The target is the archaeal molybdopterin synthase sulfur carrier subunit.

Target sequence: MGKVVLYGELARRAGTREINVNTTGRTVLEILFNIAEQYNIKDLLFAKGKVRPFYLILIDGKDFLTLGLLNKQIEEEKEIKVIPVFHGGKS

Starting nanobody, numbered sequentially rather than by an antibody scheme: QVQLAESGGGLVQPGGSLRLSCSASGGNVNIKLQGWYRQAPGKQRELVASILDLEGEITNYADSVKGRFTISRDNVEKRVYLEMNNLKPEDTAVYYCNALRALQDYWGQGTQVTVSS

The predicted pose of the binder on its target:
Amino acid sequence: MGKVVLYGELARRAGTREINVNTTGRTVLEILFNIAEQYNIKDLLFAKGKVRPFYLILIDGKDFLTLGLLNKQIEEEKEIKVIPVFHGGKS
Amino acid sequence: QVQLAESGGGLVQPGGSLRLSCSASGGNVNIKLQGWYRQAPGKQRELVASILDLEGEITNYADSVKGRFTISRDNVEKRVYLEMNNLKPEDTAVYYCNALRALQDYWGQGTQVTVSS
Repeated sequence: MGKVVLYGELARRAGTREINVNTTGRTVLEILFNIAEQYNIKDLLFAKGKVRPFYLILIDGKDFLTLGLLNKQIEEEKEIKVIPVFHGGKS
Repeated sequence: QVQLAESGGGLVQPGGSLRLSCSASGGNVNIKLQGWYRQAPGKQRELVASILDLEGEITNYADSVKGRFTISRDNVEKRVYLEMNNLKPEDTAVYYCNALRALQDYWGQGTQVTVSS
């Protein structure tokens, strides 16, 4: 089983740092949207259906947001770190 | 409990078109995250297309179907559709409707799509 690790305000609002989820066969976007609804953090994480640019979304050391990989199906159980950064962080 | 039912599968020639429909029922159903998956013999189930919002504006497609398949929803009829155009033999699979609600998956029974001359 994979997991999502929330940092900062996301973790505080959600009431947990780690959320166990199945990641095999799903995209990061689907996983994040689902947990955002479940833990009432959608307004912090999304704007107009897109992940806000103020986050680093790390899987295996790669920033899936900057690399444009949010819509790619994950083939294994993975850890997804969602880390707030200032001013887009990685331009 | 959410119950999903697919329809619209069948046999079609290469280059043909099909439209799959998924109906959702079970209480007061308001599901934002719905999608289509498929599984071919001997392969793992894969995502085909998904809708992440009630307005149908946030969609995701597998690269292998992008430009050929369109996912849409009708919130009045509580249905999600998959319009499949320019079908190829490699699209042959059982297609499953999926809904994600509160970290729980709901699946239909599947509908067979076969693309063969």

All structures and binding effects here are predictions from modelled interfaces, not measurements.

## Design 1

L52W enlarges the binder's CDR2 leucine, which rests against target Leu29 and Phe33. A102N changes a CDR3 alanine that grazes target Asn34 and Gln38. Where does the variant land relative to the baseline, the best design so far?

Result: Below it in predicted binding. No reliable binding mode emerges, and either larger side chain could be crowding the interface.

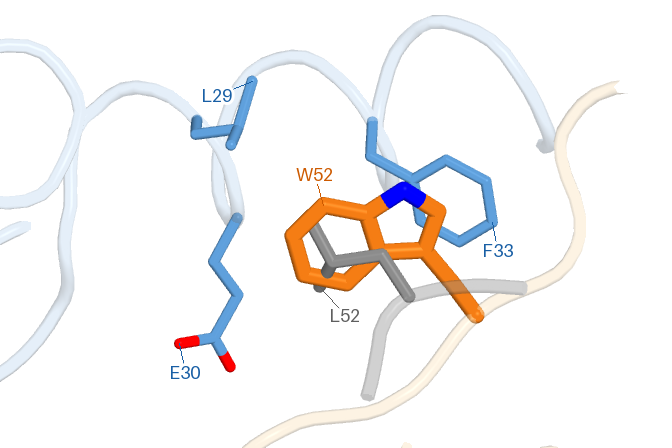
L52W near target Leu29, Glu30 and Phe33, with the old side chain gray, the new one orange and target residues blue. The close-ups each come from a single predicted structure, whose polar contacts are dashed; the text counts only contacts that most of the models share.

## Design 2

L52F changes the same leucine, while D105N removes the CDR3 charge that pairs with target Arg26. What is the predicted effect on binding?

Result: Neutral, so the baseline stays. Phe52 keeps the leucine's partners, and Asn105 hydrogen-bonds to Arg26, perhaps partly replacing the salt bridge.

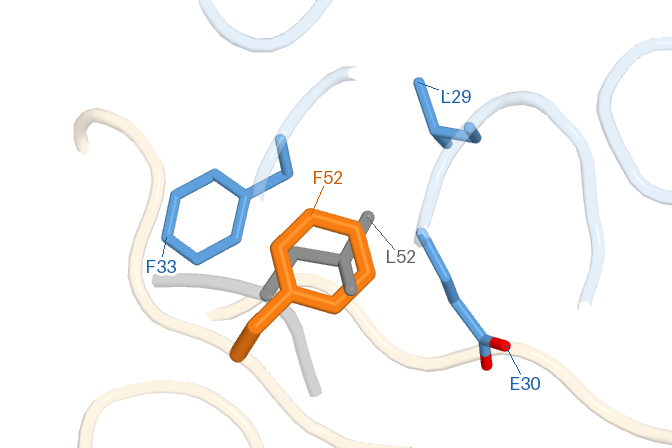
L52F beside target Leu29, Glu30 and Phe33.

## Design 3

D105N now comes alone, again neutralizing the partner of target Arg26. May I ask whether this is bad news for binding?

Result: Yes, the prediction is bad news. The binder's placement becomes uncertain. The charge probably helps, and Phe52 may have offset its loss in design 2.

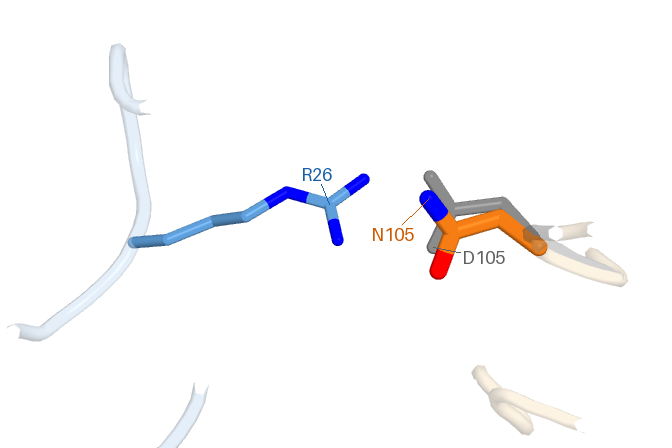
D105N near target Arg26, overlaid on the baseline pose.

## Design 4

K32V removes a CDR1 salt bridge to target Glu37, and L100E replaces a CDR3 leucine touching target Asn34. Claim: variant and baseline bind about equally. True or false?

Result: False; the variant is predicted to bind worse. It has no dependable pose. Losing a positive charge and adding a negative one may suit this acidic helix poorly.

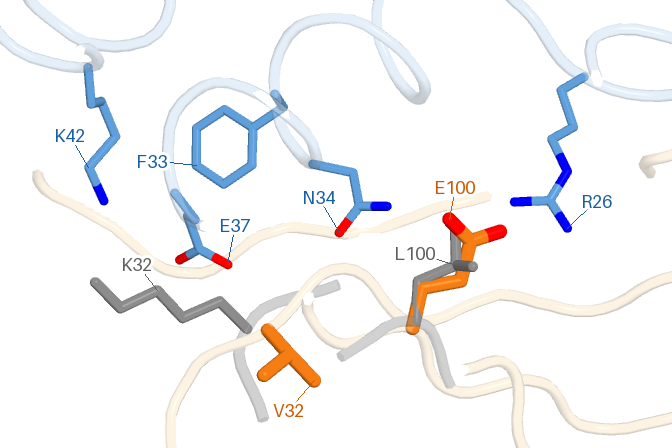
L100E and K32V, overlaid on the baseline pose, near target Arg26, Asn34 and Glu37.

## Design 5

V29S in CDR1 and G56E in CDR2 replace binder residues with no lasting target contact. Does the variant hold on more tightly?

Result: Seemingly yes, by prediction, and it becomes the baseline. Neither new residue makes steady contact, but the pose shifts. Binder Leu33 moves from target Phe33 and Asn34 to Glu30, Lys32 trades its salt bridge for contact with Phe33, and binder Tyr37 hydrogen-bonds to the target's Gly25 backbone. The benefit seems indirect and cannot be assigned to either substitution.

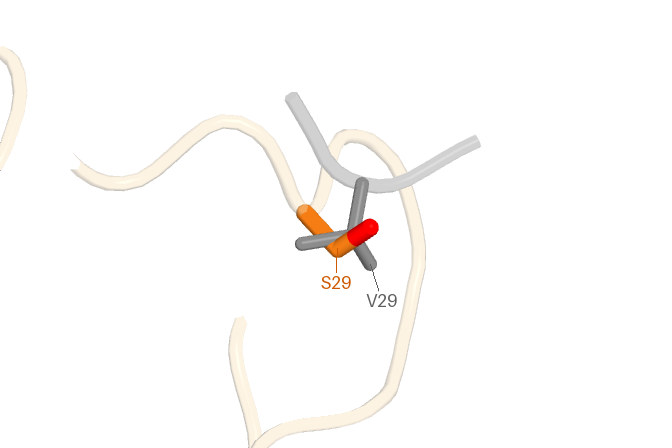
V29S, with no target residue close enough to draw.

## Design 6

L33K changes the CDR1 leucine now against target Glu30, and D105M removes the salt bridge to target Arg26. Does the variant bind more tightly than the baseline?

Result: No; predicted binding is far weaker. The model cannot settle on a pose. Lysine might have paired with Glu30, but its length or the lost Asp105 charge may outweigh that.

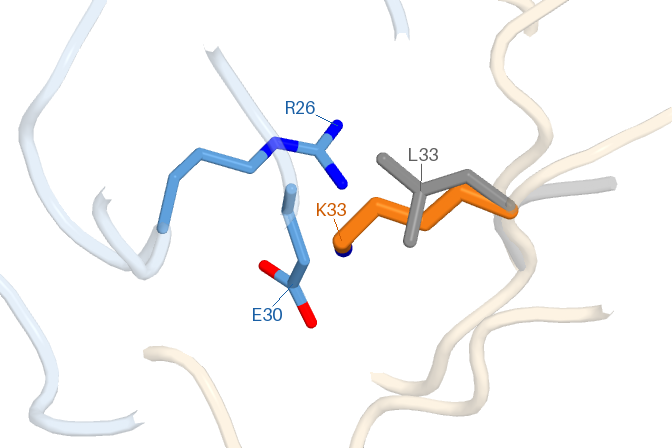
L33K near target Arg26 and Glu30, overlaid on the baseline pose.

## Design 7

In CDR2, L54F enlarges a leucine touching target Leu29, Phe33 and Gly49, while E55D shortens a glutamate lying along target Lys48 and Gly49. Where does this variant land?

Result: Far below the baseline in predicted binding. No trustworthy pose remains. The ring may fit poorly, or the aspartate may fall short of its neighbours.

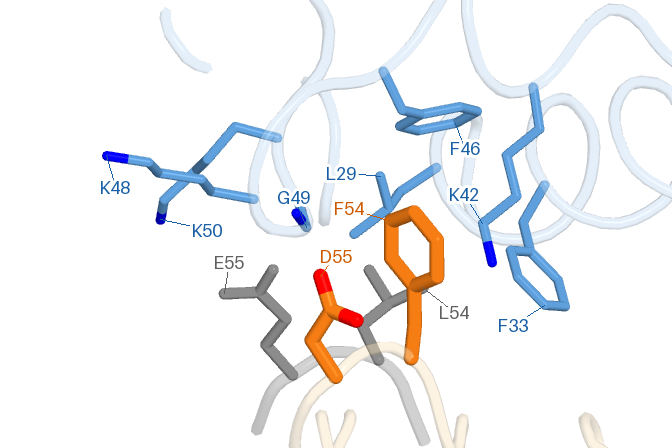
L54F and E55D near target Leu29, Phe33, Lys48 and Gly49.

## Design 8

L33N puts a polar amide in place of the binder leucine against target Glu30. What is the predicted effect?

Result: Positive, and strongly so; this is the new baseline. Asn33 stays against Glu30 and hydrogen-bonds to both it and target Asn34, although binder Leu103 loses a backbone hydrogen bond to Asn34. A similarly sized residue probably wins by satisfying polar groups that leucine could only cover.

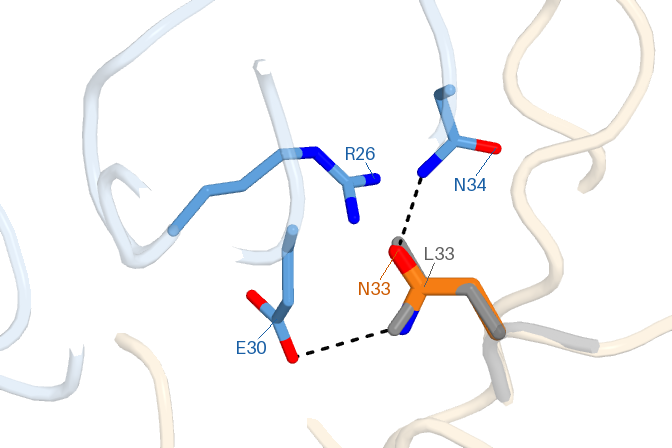
L33N beside target Arg26, Glu30 and Asn34.

## Design 9

L52Y and L54F make both CDR2 leucines aromatic. Leu52 touches target Leu29, Glu30 and Phe33, while Leu54 touches Leu29, Phe33, Phe46 and Gly49. Would this be bad news for binding?

Result: Yes, very bad news in the prediction. Both rings contact Phe33, and Phe54 reaches target Lys42, but both lose Leu29. Binder Ile58 also leaves Leu29, and Thr59 loses its backbone hydrogen bond to target Asn71. The added bulk seems to lever the loop away.

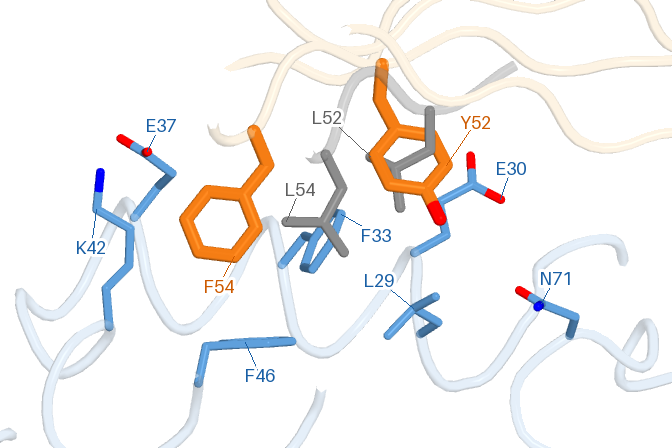
L54F and L52Y near target Leu29, Glu30, Phe33 and Phe46.

## Design 10

L52R puts a charge into the binder's contact with target Leu29, Glu30 and Phe33. N98Y replaces a CDR3 asparagine hydrogen-bonded to target Arg26. Claim: binding stays about equal. True or false?

Result: False; predicted binding is much worse. The pose is unresolved. Burying arginine against hydrophobic residues is probably costly, and tyrosine may crowd Arg26.

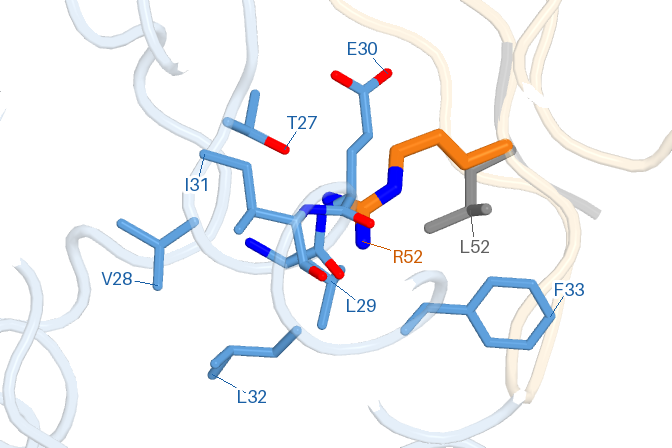
L52R near target Leu29, Glu30 and Phe33, overlaid on the baseline pose.

## Design 11

L52F and L54Y place a different pair of rings where the binder's leucines meet target Leu29 and Phe33. Does this variant hold on more tightly?

Result: Seemingly not; its predicted grip loosens greatly. No clear binding mode appears. Phe52 was tolerated in design 2, which points toward Tyr54 or the combined bulk, though the baseline has since changed.

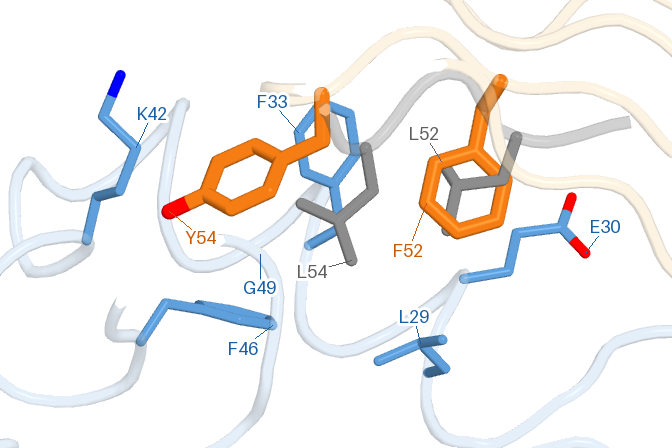
L54Y and L52F near target Leu29, Phe33, Phe46 and Gly49.

## Design 12

L54S shrinks the binder leucine against target Leu29, Phe33, Phe46 and Gly49. N98Q lengthens the asparagine bonded to target Arg26. Is binding tighter than the baseline's?

Result: No; it is predicted to be far weaker. Ser54 keeps Phe33 and hydrogen-bonds to the Gly49 backbone but loses Leu29 and Phe46, while Gln98 makes no steady contact. The new hydrogen bonding apparently cannot repay these losses.

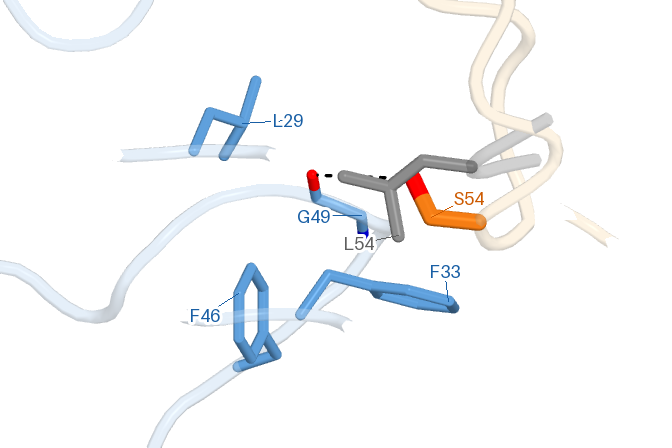
L54S beside target Leu29, Phe33, Phe46 and Gly49.

## Design 13

L52W again enlarges the binder leucine against target Leu29, Glu30 and Phe33, now with A102F at the alanine brushing target Gln38. Where does it land against the baseline?

Result: Far below it in the prediction. As in design 1, the pose is unreliable. Both designs enlarge both positions, so either site could be short of room.

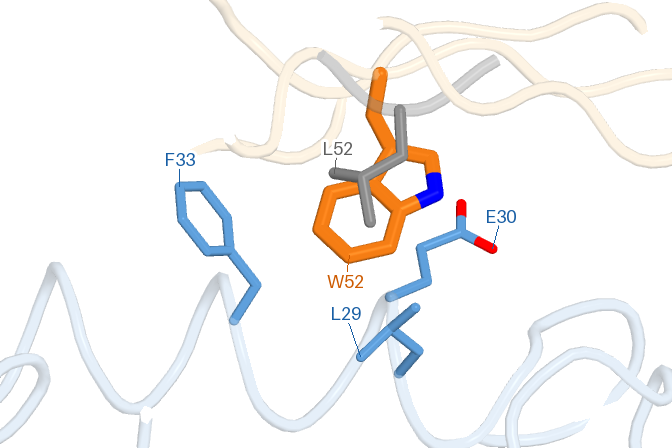
L52W near target Leu29, Glu30 and Phe33.

## Design 14

I58V trims a CDR2 isoleucine touching target Leu29, and A102G removes the binder methyl group near target Gln38. What is the predicted effect?

Result: Positive, making this the baseline. Val58 keeps Leu29, and Gly102 lightly touches target Asn34, Glu37 and Gln38. Binder Leu103 leaves Asn34 and Ile35 but gains a backbone hydrogen bond to Gln38. Glycine may let CDR3 settle differently, though valine could also contribute.

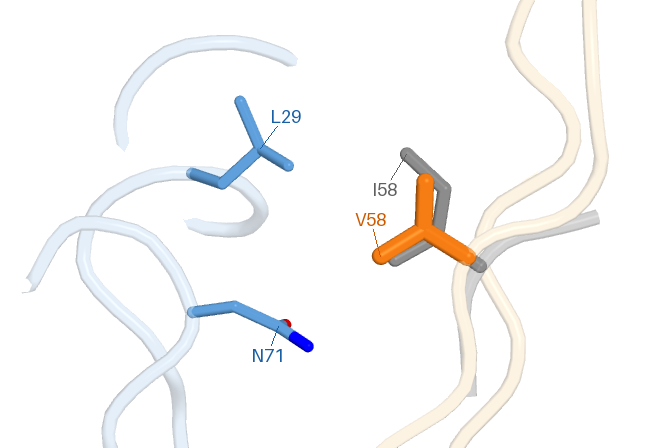
I58V beside target Leu29 and Asn71.

## Design 15

L52Y changes the binder leucine against target Leu29, Glu30 and Phe33, while D105S removes the charge facing target Arg26. Is that, if I may ask, bad news?

Result: Yes; predicted binding falls sharply. The model finds no convincing placement. Tyrosine's bulk and the lost charge are both plausible causes.

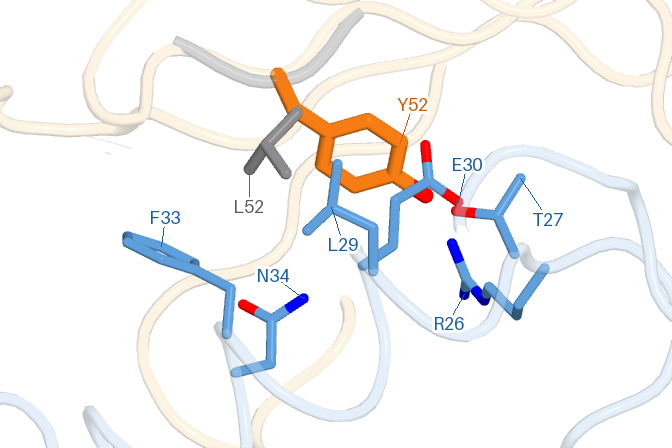
L52Y near target Leu29, Glu30 and Phe33, overlaid on the baseline pose.

## Design 16

L52I swaps that leucine for its isomer. T59R replaces a CDR2 threonine that makes a backbone hydrogen bond with target Asn71. Claim: the two designs bind about equally. True or false?

Result: False; the variant is expected to bind far worse. Ile52 keeps the leucine's partners, but Arg59 has no steady contact, and binder Asn33 loses target Glu30. Either substitution might nudge the binder off its polar contacts.

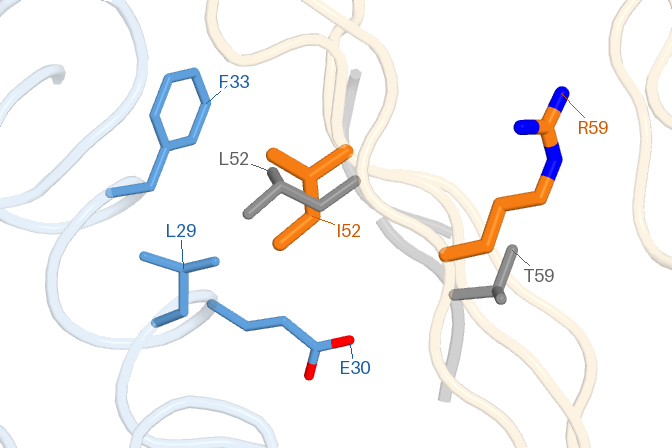
L52I and T59R, with target Leu29, Glu30 and Phe33.

## Design 17

N28I in CDR1 and D53S in CDR2 alter binder residues that lack steady target contacts. Does the variant hold on more tightly?

Result: Seemingly not; its predicted grip stays similar, and the baseline stands. Neither new residue engages the target. Binder Leu103 shifts, while Asp105 loses its salt bridge and Thr59 its hydrogen bond; the contacts do not explain why this costs so little.

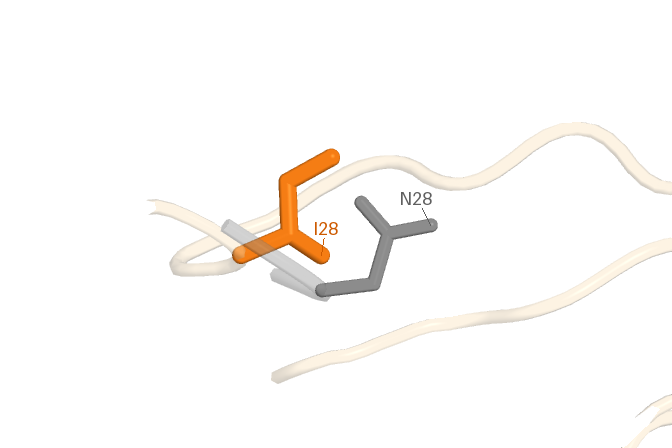
N28I, with no target residue within drawing range.

## Design 18

In CDR2, S50A removes a hydroxyl bonded to target Glu30, and L54I reshapes the leucine against target Leu29, Phe33 and Gly49. Does the variant bind more tightly?

Result: No; modelled binding is much weaker. Its pose is uncertain. Alanine cannot supply the hydrogen bond, and isoleucine's branching may fit poorly, but their effects are not separated.

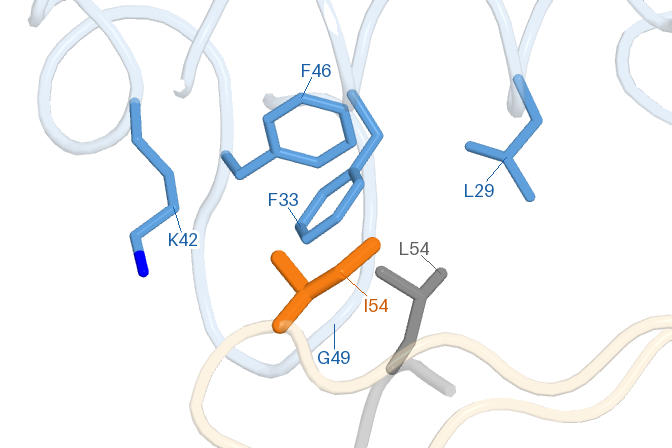
L54I near target Leu29, Phe33, Phe46 and Gly49.

## Design 19

N28I comes alone, at a binder position without lasting target contact. Where does it land relative to the baseline?

Result: On par in predicted binding, so it is not kept. Ile28 stays out of the interface, which probably explains the indifference, while binder Leu103 trades target Tyr39 for Asn34 and Ile35.

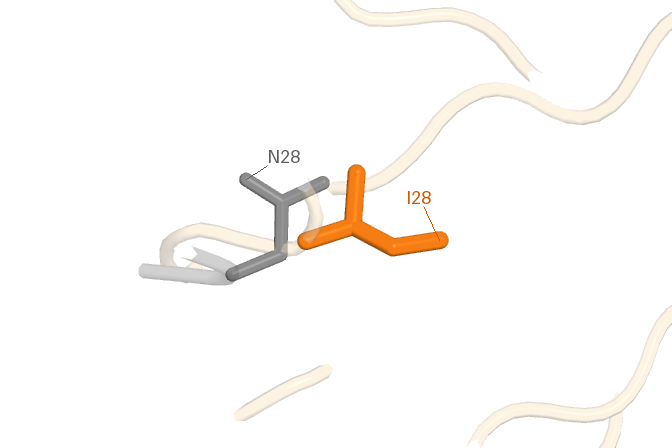
N28I alone, with no target residue near enough to show.

## What the target wants

The best is design 14, carrying V29S, L33N, G56E, I58V and A102G. It has a confidently modelled interface and is predicted to bind far better than the start.

Final sequence: QVQLAESGGGLVQPGGSLRLSCSASGGNSNIKNQGWYRQAPGKQRELVASILDLEEEVTNYADSVKGRFTISRDNVEKRVYLEMNNLKPEDTAVYYCNALRGLQDYWGQGTQVTVSS

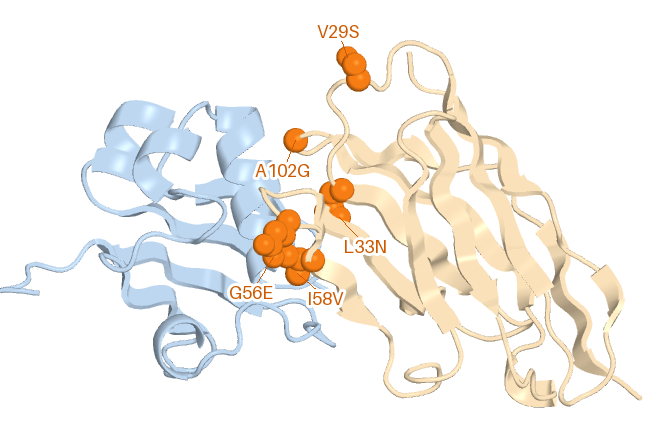
The final complex, with the target pale blue, the binder pale orange and substituted side chains as orange spheres.

The predictions favor leucines at binder positions 52 and 54 against target Leu29 and Phe33, with Val58 alongside. Around target Glu30 they favor compact hydrogen-bonding residues: Ser50 and especially Asn33, the only improvement traced to a single substitution.

They also favor keeping Asp105 opposite target Arg26, although some designs tolerate losing that salt bridge, and Thr59 near target Asn71. Gly102, Ser29 and Glu56 belong to improved designs, but none is tested alone.

The main predicted risks are tryptophan, tyrosine or arginine at binder position 52, any tested replacement of Leu54, and larger residues at 98 or 102. These warnings all come from paired substitutions, so individual blame remains uncertain.